# A Three-Helix-Face Problem: Docking a Minibinder on an RNA Phosphodiesterase

## The target surface

The surface to be covered is formed by two neighbouring helices of the target and the loop that follows the second. It is a mixed surface: greasy patches lie beside amide side chains, a cluster of acids and a few basic groups. A binder therefore has to offer nonpolar bulk in some places and matched polarity or charge in others.

The target is RNA 2',3'-cyclic phosphodiesterase from a member of the Patescibacteria group, possibly one domain of it. Its sequence is: MRCFLGIPLPADCRDAIKSAWHVQDNERSFLKFTDPGQWHVTLAFFGEVDYDHMINLVNLISRALEVPPQGSLKIQSIQSFPTKRPKLYVAKCEPEQKQAWYQTIEDIKDMSSLLAPQIDRKPWTPHVTLARTKQNKILDEYEMPLENIGWVPEFATLFRSELTPQGPHYTPLHEFRLNN

The binder is a 70-residue helical minibinder, which began as: NEEVLNQIVERLFVLVKTRPREYLKKLMIKSFGEENKDLIKEIFSHDDDEIIKRLQKELIKLQMEAVANQ

The predicted pose of the binder on its target:
């Protein structure tokens, strides 16, 4: 099954992003918006994982999170992405305790790579995908700094990801508590 | 099956060749649990090829135990 580990945004952070972000009318027709109820920060994309490996994957993640990284995730800006030929609007995110968060994500990826051969190994770039262009249209360069939007995550969730005719569908498989 | 086993060996090879030995040892102790710490330390007293072989054996054993407990 396709799966990823992610942190859903709480309602107040979703509302703050919605209130701050205004898409120009001339762009709306060629954007596909991510449902705010699905907004999340991805920690790791495992790709396709064998069903028989799922218990071990959960155990590996649980062990990597036994002493979870602390502090807030903070929304820094809304940006077009990538820098060249952008096709996404994202909310860029950073953890307050950067070293602990980045090391924990690296550990999860290394531990789980033994069970998830299709794992995304690119460096972790924490963000929330807000919209993408249709038909390979390219966005203008955009960056809007944001302040005072953040939260202390209580859970990381392992999601099953299924592509449906209505878009991606996420089913929670397991919740990992992030506070002690 | 044989393809799954080959993927495990390839992943172990990448980790052993690209990660510092002490980091990888600590990571494997965390992965297999503290009850296996002495076993993992013993495995890491060998050369790279033996480390890969022994870790593969332990991963297969762990997978078989998980399936039996479903």
């Amino acid at each position: 099954m396709r799966c990823f580990l992610g942190i859903p945004l709480p309602a107040d952070c979703r509302d703050a992003i919605k209130s701050a972000w205004h898409v120009q009318d001339n762009e709306r027709s060629f954007l596909k918006f991510t449902d705010p109820g699905q907004w999340h920060v991805t920690l790791a994309f495992f790709g396709e994982v064998d069903y028989d490996h799922m218990i071990n994957l959960v155990n590996l993640i649980s062990r990597a999170l036994e002493v979870p990284p602390q502090g807030s995730l903070k929304i820094q800006s809304i940006q077009s992405f990538p820098t060249k030929r952008p096709k996404l609007y994202v909310a860029k995110c950073e953890p307050e305790q950067k070293q602990a968060w980045y090391q924990t994500i690296e550990d999860i990826k290394d531990m789980s790579s033994l069970l998830a051969p299709q794992i995304d190994r690119k460096p972790w770039t924490p963000h929330v995908t807000l919209a993408r262009t249709k038909q390979n249209k390219i966005l203008d360069e955009y960056e809007m700094p944001l302040e005072n939007i953040g939260w202390v995550p209580e859970f990381a969730t392992l999601f099953r990801s299924e592509l449906t005719p209505q878009g991606p569908h996420y089913t929670p498989l397991h919740e990992f508590r992030l506070n002690n | 099956n044989e393809e799954v086993l080959n993927q495990i060996v390839e992943r172990l090879f990448v980790l052993v060749k690209t990660r510092p030995r002490e980091y990888l040892k600590k990571l494997m102790i965390k992965s297999f649990g503290e009850e296996n710490k002495d076993l993992i330390k013993e495995i890491f007293s060998h050369d790279d090829d033996e480390i890969i072989k022994r870790l593969q054996k332990e991963l297969i054993k762990l997978q078989m135990e998980a399936v039996a407990n479903q």

On the target, the first helix offers His53, Ile55, Asn56, Asn59, Leu60, Arg63 and Ala64. The second offers Asp107, Asp110, Met111, Ser113, Leu114 and Leu115, and the loop adds Pro117 and Arg121. Both the structures and the outcomes below are computer predictions, judged at the modelled interface; nothing was measured. The starting design had no reliably predicted placement on the target, so its contacts could not be described.

## Helix 2 and its approach

The first round tested F32D, in helix 2 of the binder. Predicted binding was reduced, and the starting design remained the running best. With no dependable placement before or after, contacts could not explain the result. One inference is that a charged acid was a poor replacement for a large, nonpolar ring.

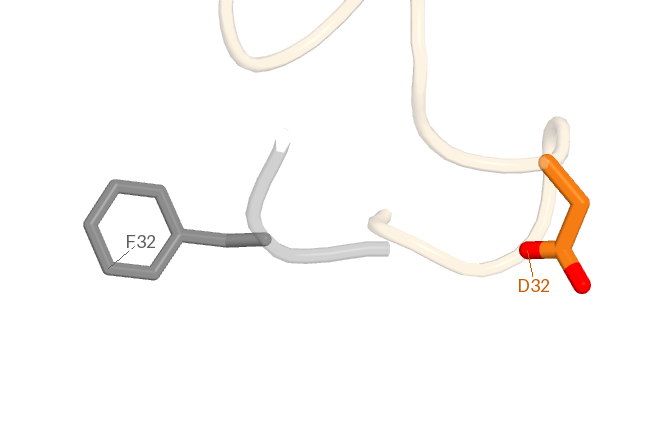
F32D in the binder, with the old side chain in gray and the new one in orange; no target residue (blue in these views) is close enough to be drawn. Here and below, any dashes link polar atoms that lie close in one sampled model; the text follows the consensus of the predictions, so the two can differ.

The next round combined R19N + M28V + L62F, which fall in the loop before helix 2, in helix 2 and in helix 4. The predicted effect was negative, so none was kept. Arg19 lost its positive charge, Met28 became shorter and Leu62 became aromatic. The placement stayed uncertain, and the round could not show which change did the harm.

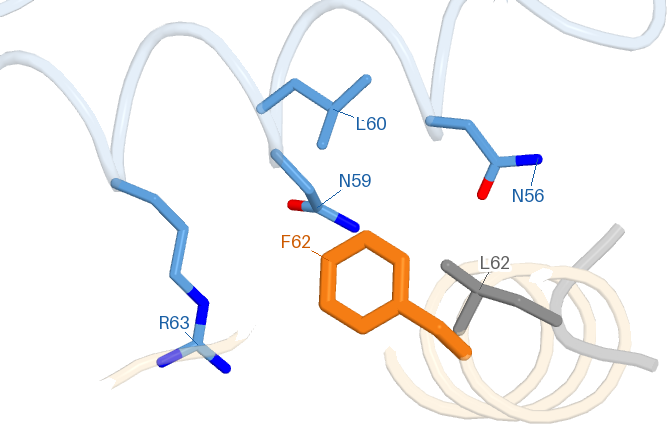
L62F in helix 4 of the binder, near Asn56, Asn59, Leu60 and Arg63 of the target.

Y23P then changed a residue near the start of helix 2. It was predicted to be damaging and was dropped. Proline removed both the aromatic ring and the hydroxyl, and either loss may have mattered; again, no trustworthy contacts were available to decide.

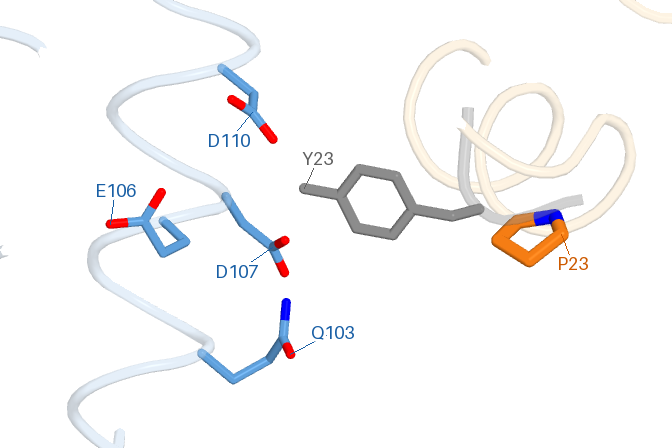
Y23P in the binder, near Gln103, Glu106, Asp107 and Asp110 of the target.

Y23F was a gentler test of the same position, since it kept the ring and removed only the hydroxyl. Predicted binding was reduced here too, and Tyr23 stayed. The hydroxyl may therefore have been useful in this early design, although no settled placement showed what it touched.

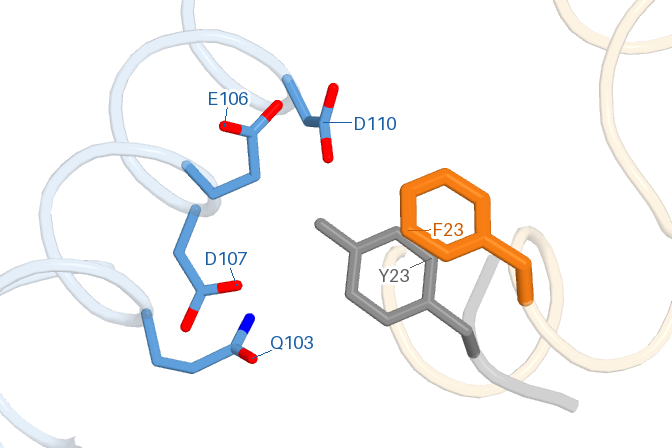
Y23F in the binder, near Gln103, Glu106, Asp107 and Asp110 of the target.

F32S returned to the middle of helix 2, this time with a small, polar, uncharged side chain. It too was predicted to be damaging, leaving Phe32 in the running best. Together with F32D, this suggests that the position favored nonpolar bulk, not merely the absence of negative charge. The contacts themselves remained unresolved.

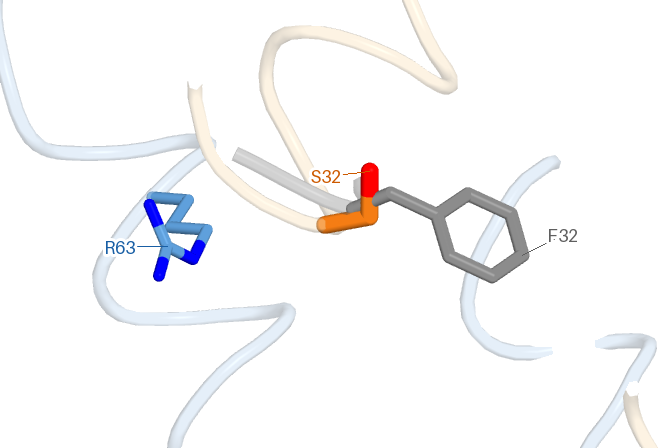
F32S in helix 2 of the binder, near Arg63 of the target.

L27M exchanged one nonpolar side chain of helix 2 for another that is more flexible. The predicted effect was negative, and Leu27 was retained. Greater flexibility may have carried a cost, but with the placement still unclear this was only a possibility.

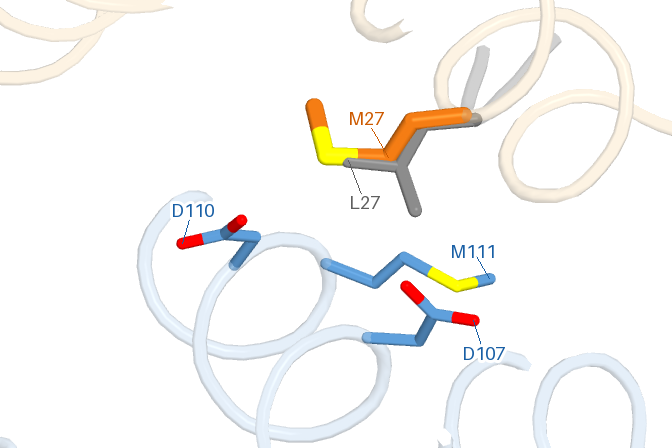
L27M in helix 2 of the binder, near Asp107, Asp110 and Met111 of the target.

## Helix 1 and helix 4

L12Y placed a bulkier side chain with a polar hydroxyl in helix 1 of the binder. Predicted binding was reduced, so Leu12 stayed. The extra size or polarity may have fitted poorly, though no dependable contact was available to test that idea.

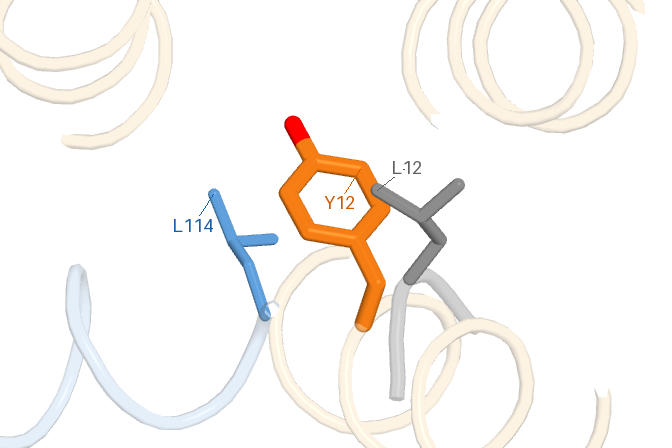
L12Y in helix 1 of the binder, near Leu114 of the target.

Q63W, in helix 4, exchanged a polar amide for a large aromatic side chain. Predicted binding was improved, and the mutation entered the running best. The binder now had a reliable predicted placement, in which Trp63 lay against Asn56 and Leu115 of the target. The broad indole probably offered more contact surface than glutamine, suiting a spot where an amide and a leucine lie close together.

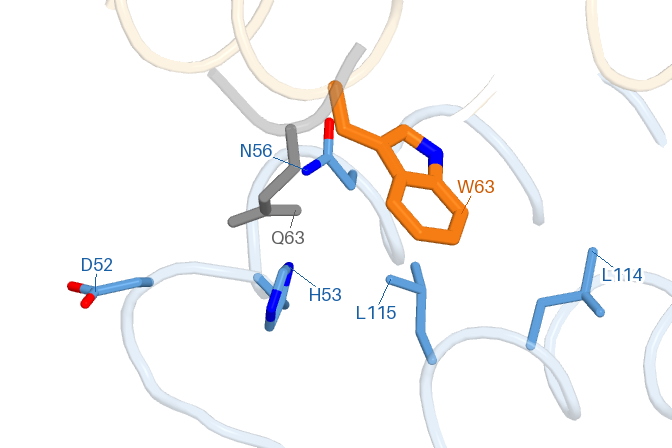
Q63W in helix 4 of the binder, near Asp52, His53, Asn56, Leu114 and Leu115 of the target.

## The acidic cluster

R19E + Y23M + L27M altered the loop and helix 2 together in the Trp63 design. The combination was predicted to be severely damaging and was discarded. Before it, Arg19 formed a salt bridge with the target's Asp110, Tyr23 hydrogen-bonded to Asp107 and Asp110, and Leu27 rested against Asp107, Asp110 and Met111. Afterwards the reliable placement was gone. Reversing the charge at position 19 would be expected to repel Asp110, but the three effects could not be separated.

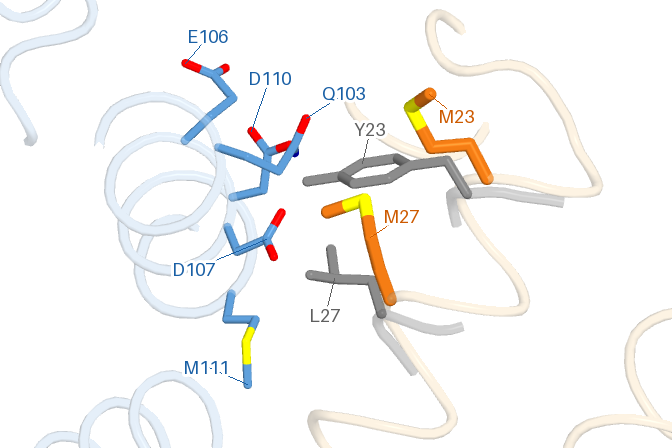
L27M and Y23M in helix 2, laid onto the earlier design's pose, near Gln103, Glu106, Asp107, Asp110 and Met111 of the target.

## Positions behind the contact face

K25M replaced a charged side chain in helix 2 with a nonpolar one. It was predicted to be advantageous and joined Trp63 in the running best. Neither Lys25 nor Met25 had a steady contact with the target, so any benefit was indirect. Elsewhere, the backbone of Trp63 gained a hydrogen bond to the target's Asn56, but the contacts did not show how position 25 caused this.

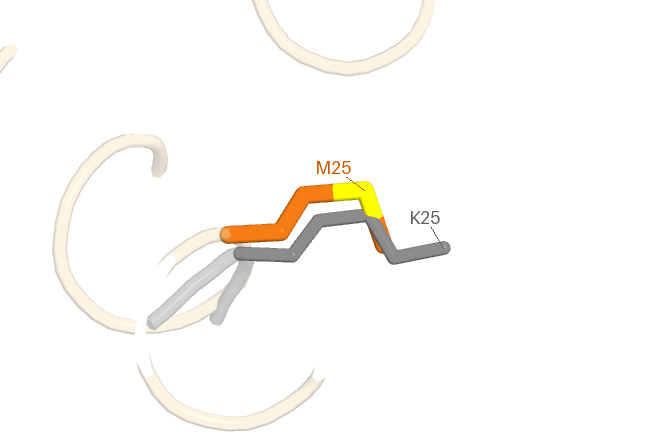
K25M in helix 2 of the binder, with no target residue close enough to be drawn.

K41E reversed a charge in helix 3. Predicted binding was reduced, and Lys41 was kept. Neither side chain met the target steadily. The binder's Gln7 gained contact with Pro117, while the Trp63 backbone lost its hydrogen bond to Asn56; that loss may have outweighed the gain.

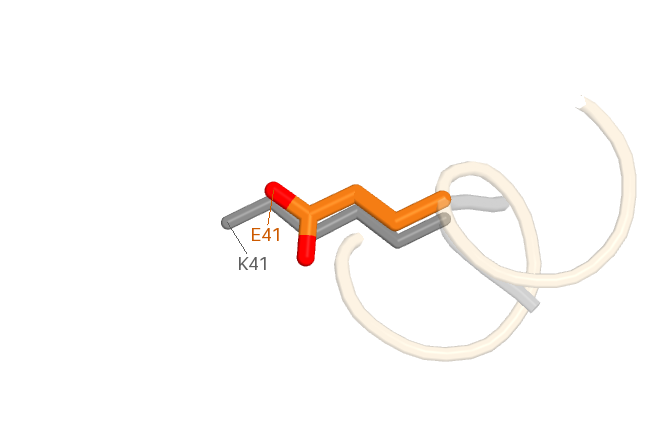
K41E in helix 3 of the binder, with no target residue close enough to be drawn.

L24M, in helix 2, made a conservative nonpolar exchange. The predicted effect was negative, and Leu24 remained. This position also lacked a steady target contact before and after, yet the same Trp63 backbone hydrogen bond to Asn56 disappeared. An indirect disturbance is plausible, though the contacts did not reveal its route.

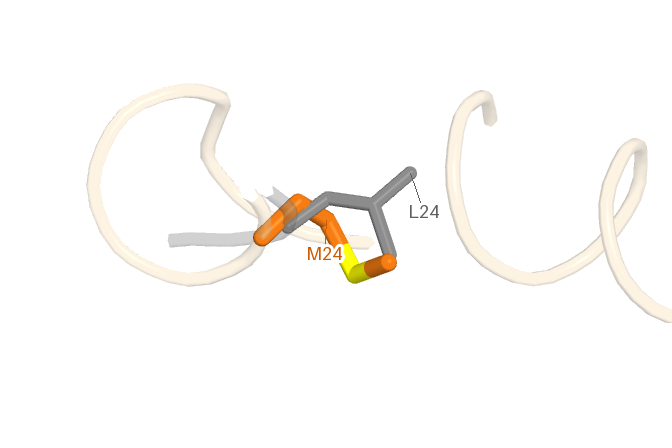
L24M in helix 2 of the binder, with no target residue close enough to be drawn.

## The start of helix 2

Y23P was tried again, now with Trp63 and Met25 present. It was predicted to be damaging, and Tyr23 stayed in the running best. The tyrosine's hydrogen bonds to Asp107 and Asp110 vanished, and Pro23 made no steady contact in their place. Met28 and Ser31 gained contact with Met111, while Lys30 moved from Met111 to Ala64 and Leu59 lost Leu114. Proline's side chain cannot hydrogen-bond, so the new nonpolar contacts may not have repaid the loss.

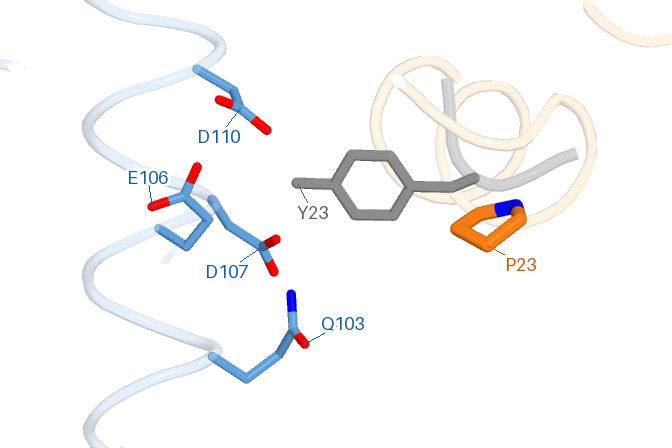
Y23P in the binder carrying Trp63 and Met25, near Gln103, Glu106, Asp107 and Asp110 of the target.

## Helices 3 and 4 away from the target

K61R kept a positive charge in helix 4 but changed the group that carried it. Predicted binding was improved, and Arg61 joined Met25 and Trp63. It had no steady target contact, and neither had Lys61. Arg19 now also lay against Asp110, Met28 reached Met111, and Lys30 touched Ala64 instead of Arg63 and Met111; Leu27 lost Asp110. Moving Lys30 away from the like-charged Arg63 may have helped, but the link to position 61 was unclear.

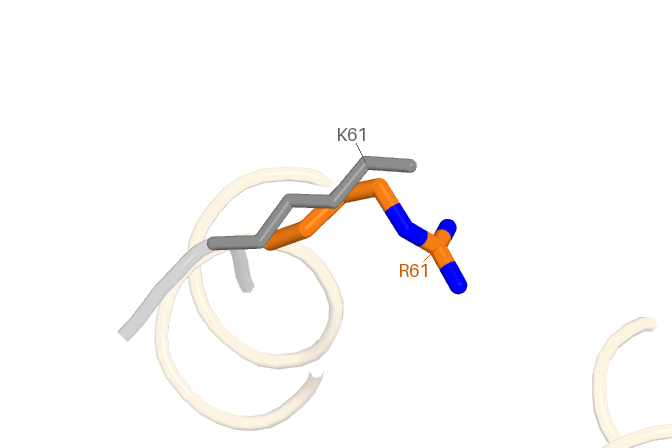
K61R in helix 4 of the binder, with no target residue close enough to be drawn.

K41E was then repeated with Arg61 in place. This time predicted binding was essentially unchanged, and the mutation was not adopted. Position 41 still had no steady contact; the only shift was Gln70 moving from Asn59 to Ile55. One modest contact replacing another is consistent with a neutral result.

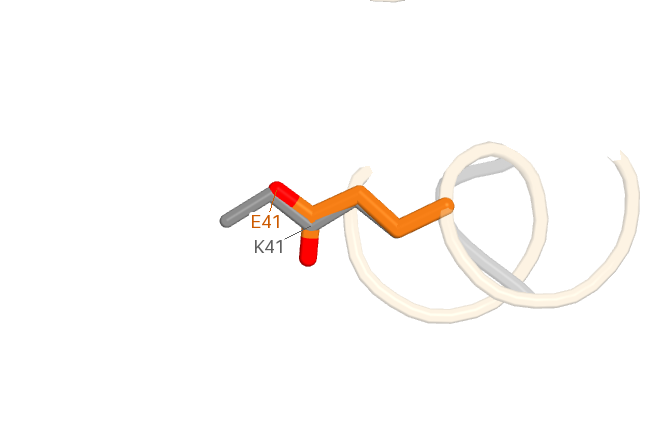
K41E in helix 3 of the binder carrying Arg61, with no target residue close enough to be drawn.

Y23P + K41E + E58R joined changes in helices 2, 3 and 4. The combination was predicted to be strongly advantageous, and all three mutations were carried forward. Tyr23 again gave up its hydrogen bonds to Asp107 and Asp110, while positions 41 and 58 had no steady target contact before or after. Ile8 gained Leu114, Trp63 gained a hydrogen bond to Asn59, and Val67 gained contact with Asn59. Against this, Leu15 lost Leu114, Arg19 lost its packing against Asp110, and Met28 lost Met111. The gains around Asn59 may have compensated for Tyr23, but no single mutation could be credited.

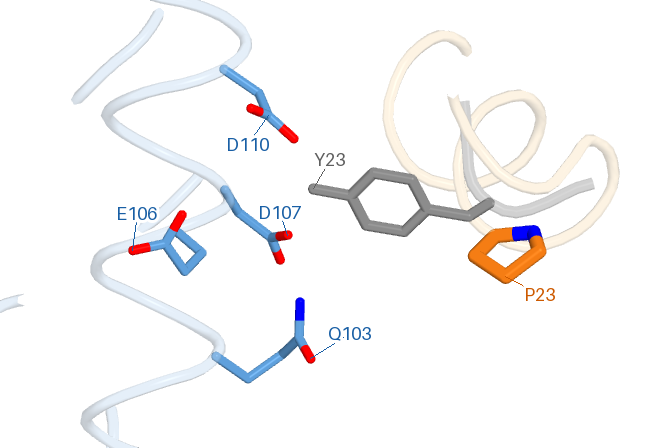
Y23P from the combination with K41E and E58R, near Gln103, Glu106, Asp107 and Asp110 of the target.

## The assembled interface

The overall best was this last combination, carrying Y23P + K25M + K41E + E58R + K61R + Q63W. Its predicted binding was far better than that of the starting design, and its placement was predicted with confidence. Its sequence is: NEEVLNQIVERLFVLVKTRPREPLMKLMIKSFGEENKDLIEEIFSHDDDEIIKRLQKRLIRLWMEAVANQ

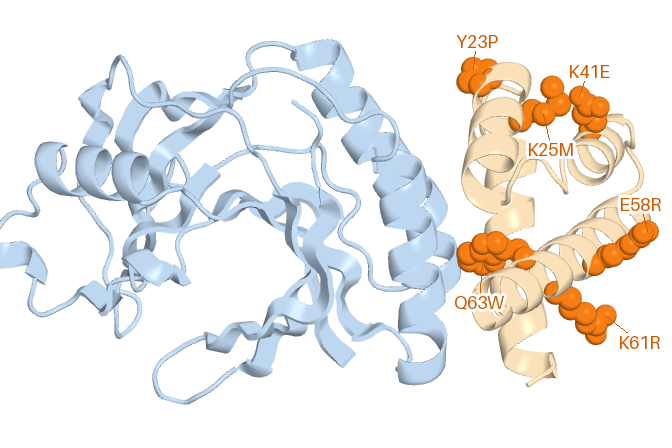
The whole final complex, with the target in pale blue, the binder in pale orange and the side chains that differ from the start as orange spheres.

## What this target wants from a binder

The predictions favored a nonpolar face on helix 1, where Ile8 and Leu12 met Leu114; L12Y was unfavorable. Arg11 was never varied, but its side chain hydrogen-bonded to the backbone of Ser113 and Leu114.

Near Asp110, a positive charge suited position 19, where Arg19 formed a salt bridge. Asparagine and glutamate there appeared only in losing combinations, so their separate costs are unknown. Arg19 also sat close to the target's like-charged Arg121, a possible remaining weakness.

On helix 2, Leu27 and Phe32 met Met111 in the final model. Methionine at 27 and polar replacements at 32 are best avoided on this evidence. Position 23 depended on context: Tyr23 was preferred when changed alone, yet Pro23 belonged to the best combination.

On helix 4, a large aromatic at position 63 was favored over glutamine, with Trp63 meeting Asn56, Asn59 and Leu60. Val67 added nonpolar contact beside it.

Residues without target contact also deserve care. Met25 and Arg61 were favored over lysine, and Leu24 over methionine, whereas Glu41 ranged from unfavorable to neutral before joining the best combination. Such positions are best retested as the design around them changes.